Designing a minibinder against a maltose/galactoside acetyltransferase domain

An arginine stands out in this site, a charged residue on a loop beside short strands bearing isoleucine, valine and leucine. The target is a maltose/galactoside acetyltransferase domain-containing protein, and the binder has 65 residues. All structures and binding effects here are computed, and none is measured in a laboratory.

Target sequence: MSTGDYFANDPRTNLERMLAGDLYIADDPEIARRQRHAMRLTARYQAAYLEDPAAARPILTELLAFAGEDIDVRPPLYVDYGSNISIGARTFVNYNLTALDVARITIGEDCQIGPNVQLLTPTHPVEPGPRRDKLEAALPSRSATTSGSAAARSSVRA

Starting binder: MATIAIVARNITVIPPDAEIPPPEHPDDVVVVIDPDADGRRYRVKVYTADGTEVEFVNDADARRR

This is the structural model for those sequences.
């Protein structure tokens, strides 16, 4: 029952353990506050972008670890924190990017990212219910094909 | 619309003509997203720390007309 015994010899916070890629307790007030903060910023970004994309830019600069010059990110944008995401100059991101940045996500300069791209970093929570190994099994060992592609090719390793 | 989902520890996305940096951590990946000349298809290459390369080809609406 006691999660304190699990981390008795670990002086780090849950946030520090999470960012290091180690086991952590997911039900943590600081983690929750950071996620809510990011949710507020992405909601504000979408609303501001609707009115004036130029006026929305400072919100991206606040949300992301780095927002390069002349980027264009079409909302909606879905993140865990935003603060572990960097986007390089002149990159275009189309609708519905999901970037779950428990770990670092770096999008370089001059990228073109189409709609509905999902960049998902794994978590290692310590809790009774969720299965951590479900995230490890999410790497597509079967197929990463989308609609209409040749389904006979199924030799996939990630 | 096409969907691309990448699951990895650290994820770095680079353009197709960029030099591919080595992953810094065993669970890191580097992803190249390479639209074809008319933007109707994407070639996605994923490089892992152990040298594994996986390639996907899908149809994508990279350019609105």
């Amino acid at each position: 029952m006691s999660t304190g015994d699990y981390f008795a010899n670990d002086p780090r916070t849950n946030l520090e353990r999470m960012l290091a890629g180690d086991l952590y307790i997911a039900d943590d007030p600081e983690i929750a506050r950071r996620q809510r903060h990011a949710m507020r910023l992405t909601a504000r970004y979408q609303a501001a972008y609707l009115e004036d994309p130029a006026a929305a830019r400072p919100i991206l600069t606040e949300l992301l670890a780095f927002a390069g010059e002349d980027i264009d990110v079409r909302p909606p944008l879905y993140v865990d924190y935003g603060s572990n995401i960097s986007i390089g100059a002149r990159t275009f991101v189309n609708y519905n990017l999901t970037a779950l940045d428990v770990a670092r996500i770096t999008i370089g300069e001059d990228c073109q990212i189409g709609p509905n791209v999902q960049l998902l970093t794994p978590t290692h929570p310590v809790e009774p219910g969720p299965r951590r190994d479900k995230l490890e099994a999410a790497l597509p060992s079967r197929s990463a094909t989308t609609s209409g592609s040749a389904a006979a090719r199924s030799s996939v390793r990630a | 619309m096409a969907t691309i989902a990448i699951v990895a520890r650290n994820i770095t996305v680079i353009p197709p003509d960029a030099e591919i940096p080595p992953p810094e951590h065993p669970d890191d990946v580097v992803v190249v997203i390479d639209p074809d000349a008319d933007g109707r298809r994407y070639r996605v290459k994923v490089y892992t720390a152990d040298g594994t390369e996986v390639e996907f080809v899908n149809d994508a609406d990279a350019r609105r007309r």

At the start, the binder's first strand pairs, backbone to backbone, with target Q118 and L120, and its second with target R104, T106 and G108. Each step makes substitutions in the template, the best binder so far, and is compared with it. In the paragraphs below, residues numbered above 65 are the target's.

1. I6->A/I11->L changes both strands. Binder I6 pairs with target Q118 and L120 and rests on L119; I11 pairs with R104 and T106 and nestles against L119, L120 and T121. Would this be predicted to mature affinity? No, it erodes predicted affinity, and no reliable pose emerges. Shrinking one isoleucine and reshaping the other may spoil the fit around L119.

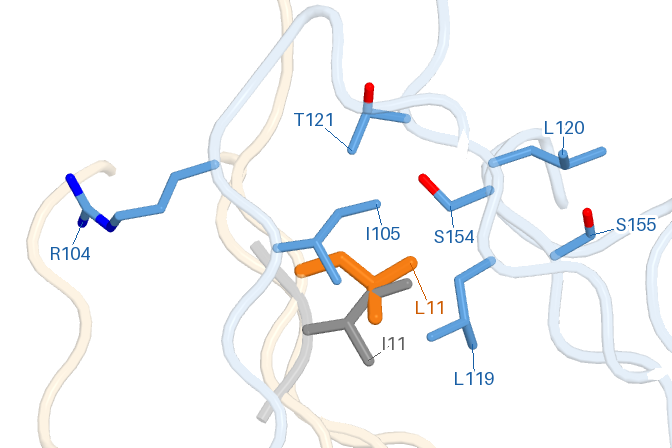
Binder I11->L near target R104, I105, L119, L120 and T121, with the old side chain gray, the new one orange and target residues blue. Each close-up shows one of several predicted models, with close polar atoms joined by dashes; the discussion ignores those that don't recur across predictions.

2. In V13->Q/A62->Y, the valine pairs with target T106 and G108 and contacts I107 and L119, while A62 has no lasting contact. Would the modelled grip tighten or loosen? It loosens greatly, leaving the binder's position uncertain. A long, polar glutamine probably suits this hydrophobic patch poorly, though the tyrosine may contribute.

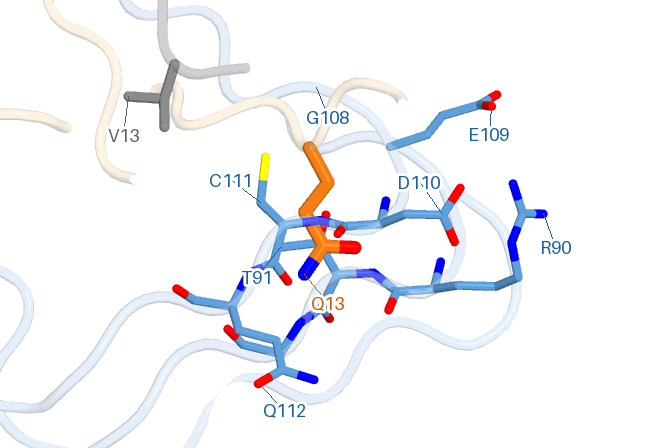
Binder V13->Q, overlaid on the template's pose, near target G108, E109, D110 and C111.

3. A5->H/I6->Y/I14->V replaces the isoleucine on target L119, along with A5, which grazes Q118, and I14, which grazes C111. Is predicted binding lost? No, it is roughly preserved, in a shifted pose. H5 hydrogen-bonds to target T123, Y6 only brushes P122 and A152, V14 still grazes C111, and binder P15 meets C111. These new contacts may offset the first strand's lost pairing with Q118 and L120. The template stays.

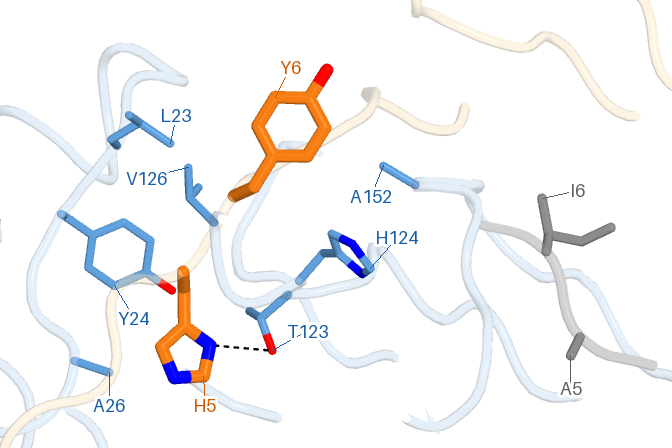
Binder A5->H/I6->Y, with the old binder overlaid on the new pose, near target T123, H124 and A152.

4. I6->L/V13->Y/Y42->W alters I6 and V13, both against target L119, and Y42, which lies on G114. Which is predicted to bind more tightly, variant or template? The template, by far; the variant has no dependable pose. Larger rings may crowd the interface, and leucine favors strands less than isoleucine does, but these effects cannot be separated.

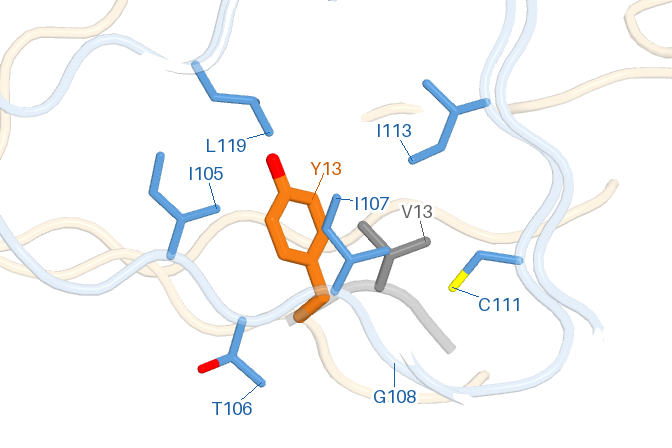
Binder V13->Y near target T106, I107, C111 and L119.

5. In N10->E/T48->R, the asparagine lies against target R104 and hydrogen-bonds to its backbone, while T48 has no regular partner. Would this count as affinity maturation in the model? Yes, predicted affinity rises sharply. E10 stays against R104 and forms a salt bridge with it. As the pose shifts, binder I4 pairs with N116, A5 meets Q118 and P15 meets C111, while V13 leaves L119 and F56 leaves V156. Charge pairing is the likeliest reason, since R48 finds no partner. This becomes the template.

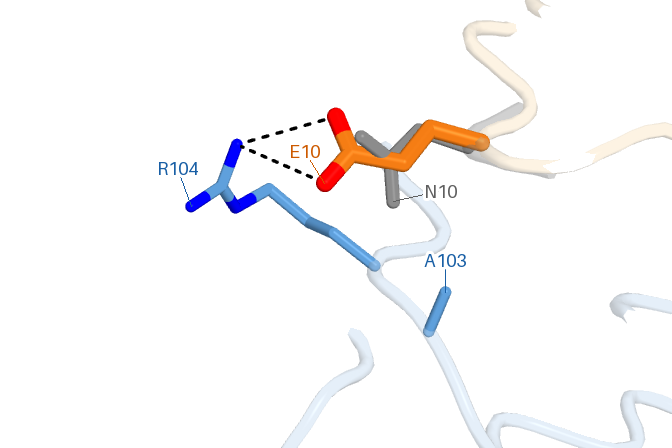
Binder N10->E beside target A103 and R104.

6. I4->V/D59->P trims a residue paired with target N116 and Q118 and changes a loop residue with no stable contact. Is the grip expected to tighten or loosen? It loosens a great deal in the model. V4 keeps the Q118 pairing but loses N116, and V13 regains L119. Proline restricts the backbone and might disturb the binder's fold, but either substitution could be responsible.

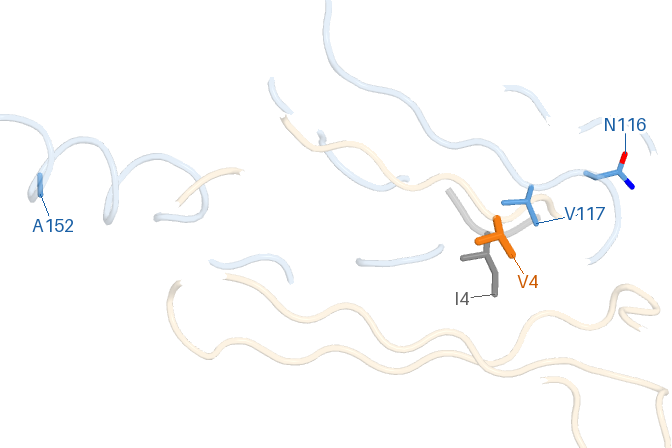
Binder I4->V near target N116, V117 and A152.

7. In T3->V/Y42->R, the threonine rests on target Q118, and the tyrosine covers G114 and V117 and hydrogen-bonds to the P115 backbone. Does computed binding decline? No, it holds about level. V3 still meets Q118, and R42 keeps the hydrogen bond without the ring's packing. Binder A5 leaves Q118 while V13 regains L119, so losses and gains may balance. The template is unchanged.

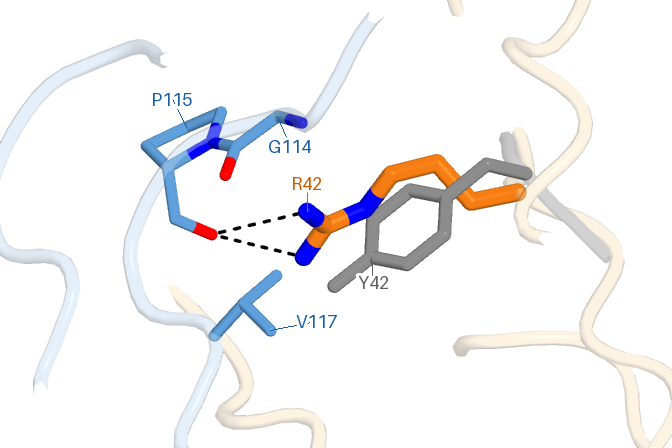
Binder Y42->R, with the old binder overlaid on the new pose, near target G114, P115 and V117.

8. Y42->L/R48->L replaces that same tyrosine and an arginine that stays off the target. Does variant or template bind more tightly in the prediction? Neither; they look equivalent, and the template stays. Neither leucine holds a contact, though V13 again reaches L119. Y42 seems dispensable here, and the tolerated loss of R48 points to E10 as the source of step 5's gain.

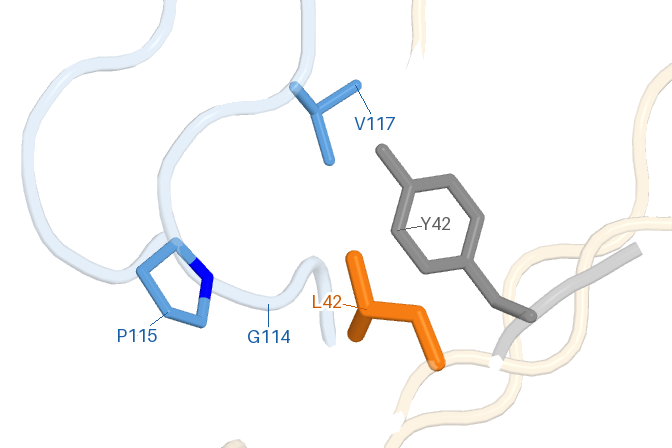
Binder Y42->L near target G114, P115 and V117.

9. In A8->K/E53->D, the alanine's backbone pairs with target L120, and E53 has no persistent contact. Would this be expected to mature affinity? No, predicted affinity falls steeply, and no convincing complex forms. A long, charged lysine may not fit where the backbones come together, although the aspartate is not tested alone.

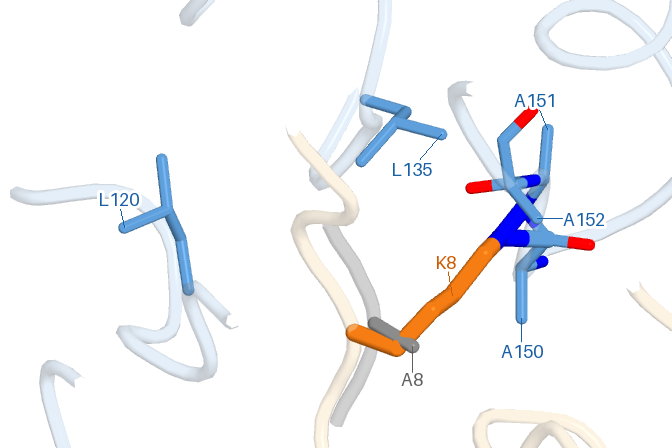
Binder A8->K near target L120, L135 and A152.

10. T12->H/V13->I/E55->Q changes T12, which skims target T106; V13, which pairs with T106 and G108 and touches I107; and E55, which has no firm contact. Would the predicted grip tighten or loosen? It loosens severely, with no trustworthy pose. Even isoleucine may be too large at position 13, though the histidine next door could also disturb the strand.

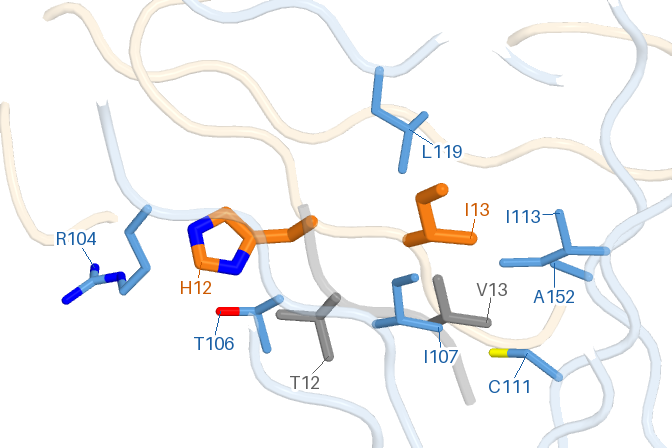
Binder T12->H/V13->I near target T106, I107, C111 and L119.

11. I6->V/A60->Y shortens the side chain on target L119 and enlarges a loop residue with no regular contact. Is binding lost in the model? Yes, predicted binding declines. V6 keeps the pairing with Q118 and L120 and still touches L119, and Y60 reaches P115 as the pose shifts. These contacts do not explain the decline; valine may simply fill the space less well.

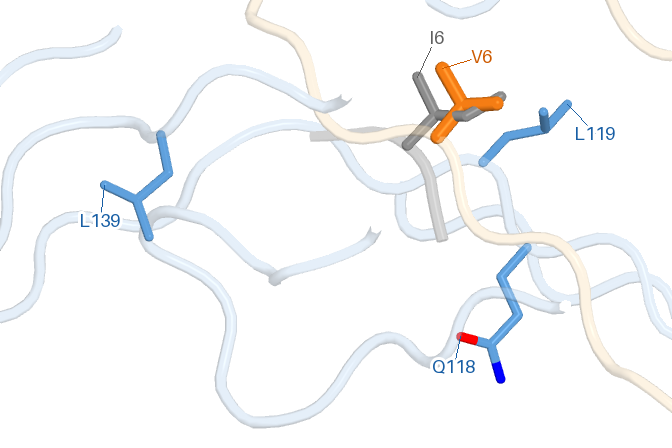
Binder I6->V near target Q118, L119 and L139.

12. A5->V/I6->E/Y42->L replaces A5 on target Q118, I6 on L119, and Y42 on G114, P115 and V117. Which should bind more tightly in the model, variant or template? The template, by a wide margin; the variant cannot be placed reliably. Since step 8 tolerates L42, suspicion falls on the first strand, especially the charge brought next to hydrophobic L119.

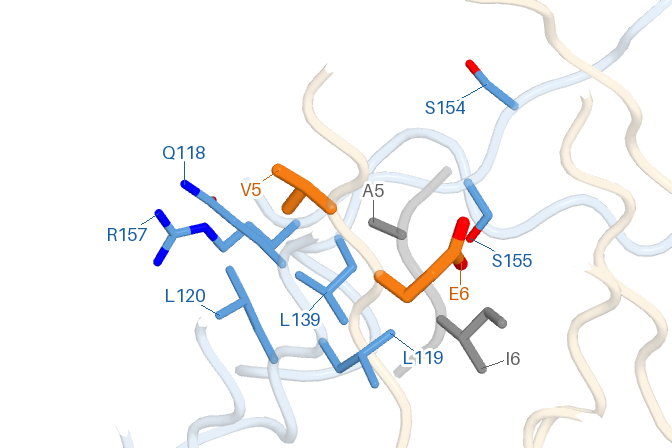
Binder A5->V/I6->E near target Q118, L119 and L120.

13. A5->I/A8->L enlarges the alanine resting on target Q118 and the one paired with L120. Is this a predicted affinity-maturing change? No, computed affinity drops heavily, and the pose is unresolved. Read with step 9, this suggests that position 8 has little room even for uncharged bulk, though I5 may share the blame.

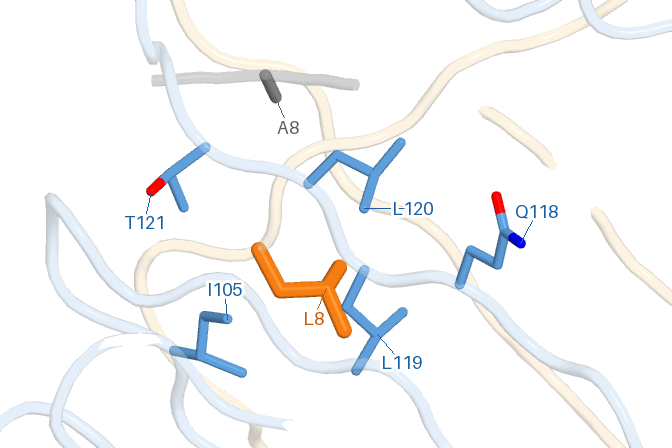
Binder A8->L, overlaid on the template's pose, near target Q118, L119, L120 and T121.

14. I4->V/I14->V trims the isoleucine paired with target N116 and Q118 and the one grazing C111. Would the computed grip tighten or loosen? It tightens. The pose shifts, but both valines keep those contacts, so the cause is unclear. Valine is evidently acceptable at position 4, which casts suspicion on P59 in step 6. Both substitutions enter the template.

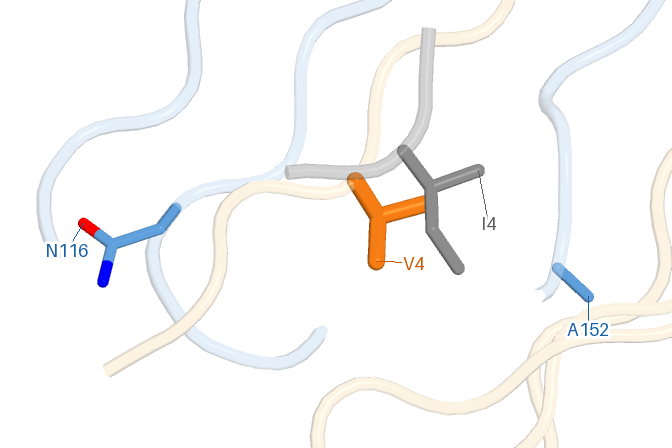
Binder I4->V near target N116 and A152.

15. A8->G/V54->R/R65->A changes the alanine paired with target L120 and two residues without lasting contacts. Is predicted binding lost? No, it is gained. G8 keeps the L120 pairing in a shifted pose, while R54 and A65 stay off the target. Removing the methyl group may let the strands settle together, consistent with steps 9 and 13, but glycine's share is not isolated. All three are carried forward.

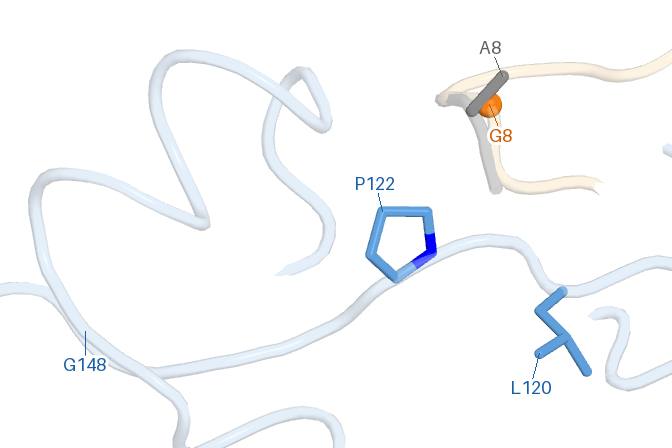
Binder A8->G near target L120, P122 and G148.

16. In D17->G/Y42->L/N58->Q, D17 has no stable contact, Y42 covers target G114, P115 and V117 and bonds to the P115 backbone, and N58 brushes P115. Is variant or template the tighter predicted binder? The template. L42 retains only G114, G17 and Q58 hold no contact, and binder I33 leaves V117. Thinner packing may matter, but L42 is tolerated in step 8, so the other substitutions or the newer template probably play a part.

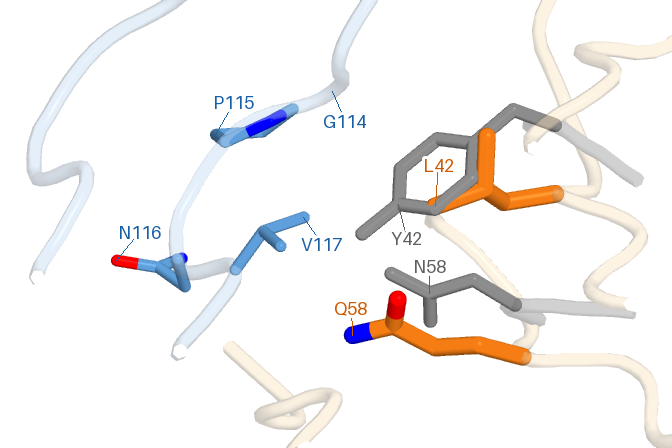
Binder Y42->L/N58->Q near target G114, P115, N116 and V117.

17. A2->S/R63->A changes two loop residues: A2 skims target N116, and R63 has no regular partner. Would the model count this as affinity maturation? No, predicted affinity erodes sharply. Neither new residue holds a contact, and in the shifted pose binder I33 leaves I113 and V117, while Y42 leaves V117. That lost hydrophobic packing may explain the drop, though its link to the substitutions is unclear.

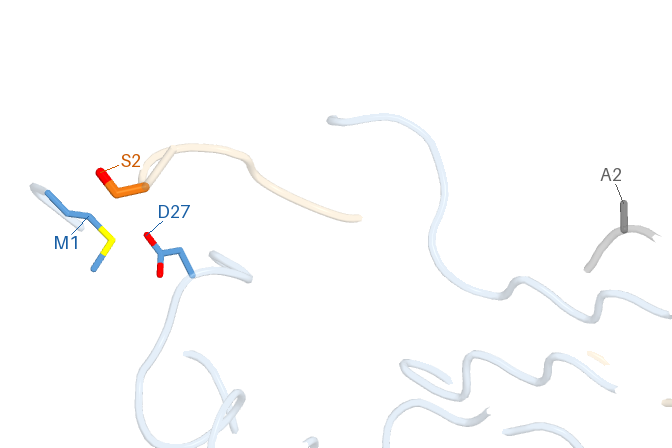
Binder A2->S, with the old binder overlaid on the new pose, near target M1 and D27.

18. G8->A/N58->Q/D59->P changes G8, paired with target L120; N58, which brushes P115; and D59, which has no lasting contact. Would the predicted grip tighten or loosen? It loosens greatly, and no credible pose remains. Earlier templates dock with A8, so alanine alone is an unlikely explanation. P59 and Q58 each appear in another weakened variant, and either may contribute.

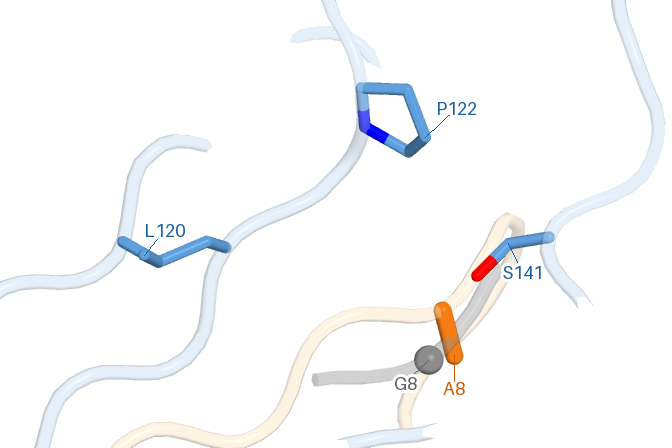
Binder G8->A near target L120, P122 and S141.

The best design overall is the template from step 15, carrying I4->V/A8->G/N10->E/I14->V/T48->R/V54->R/R65->A. It is predicted to bind far better than the start, with a confidently modelled interface.

Final binder: MATVAIVGREITVVPPDAEIPPPEHPDDVVVVIDPDADGRRYRVKVYRADGTEREFVNDADARRA

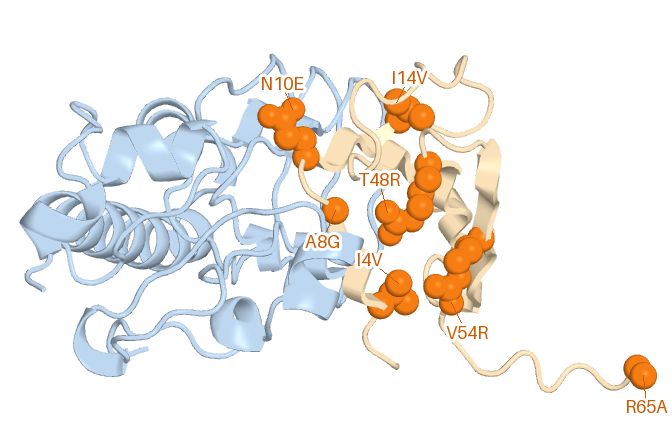
The final complex, with the target pale blue, the binder pale orange and side chains that differ from the start as orange spheres.

The predictions favor a binder that pairs with two target strands: binder positions 4, 6 and 8 along target N116, Q118 and L120, and positions 11 and 13 along R104, T106 and G108. Branched hydrophobic side chains suit these strands, with valine at 4, 7 and 13, and isoleucine at 6 and 11 against L119. Position 8 appears to need glycine or alanine. Glutamate at 10, opposite target R104, is the best-supported gain. Binder I33 and Y42 cover the patch around V117, although 42 tolerates some change.

The predictions discourage bulk at 8, anything larger than valine at 13, a smaller or charged residue at 6, and proline at 59. Each warning rests on substitutions made in combination, so it describes a pattern rather than an isolated effect.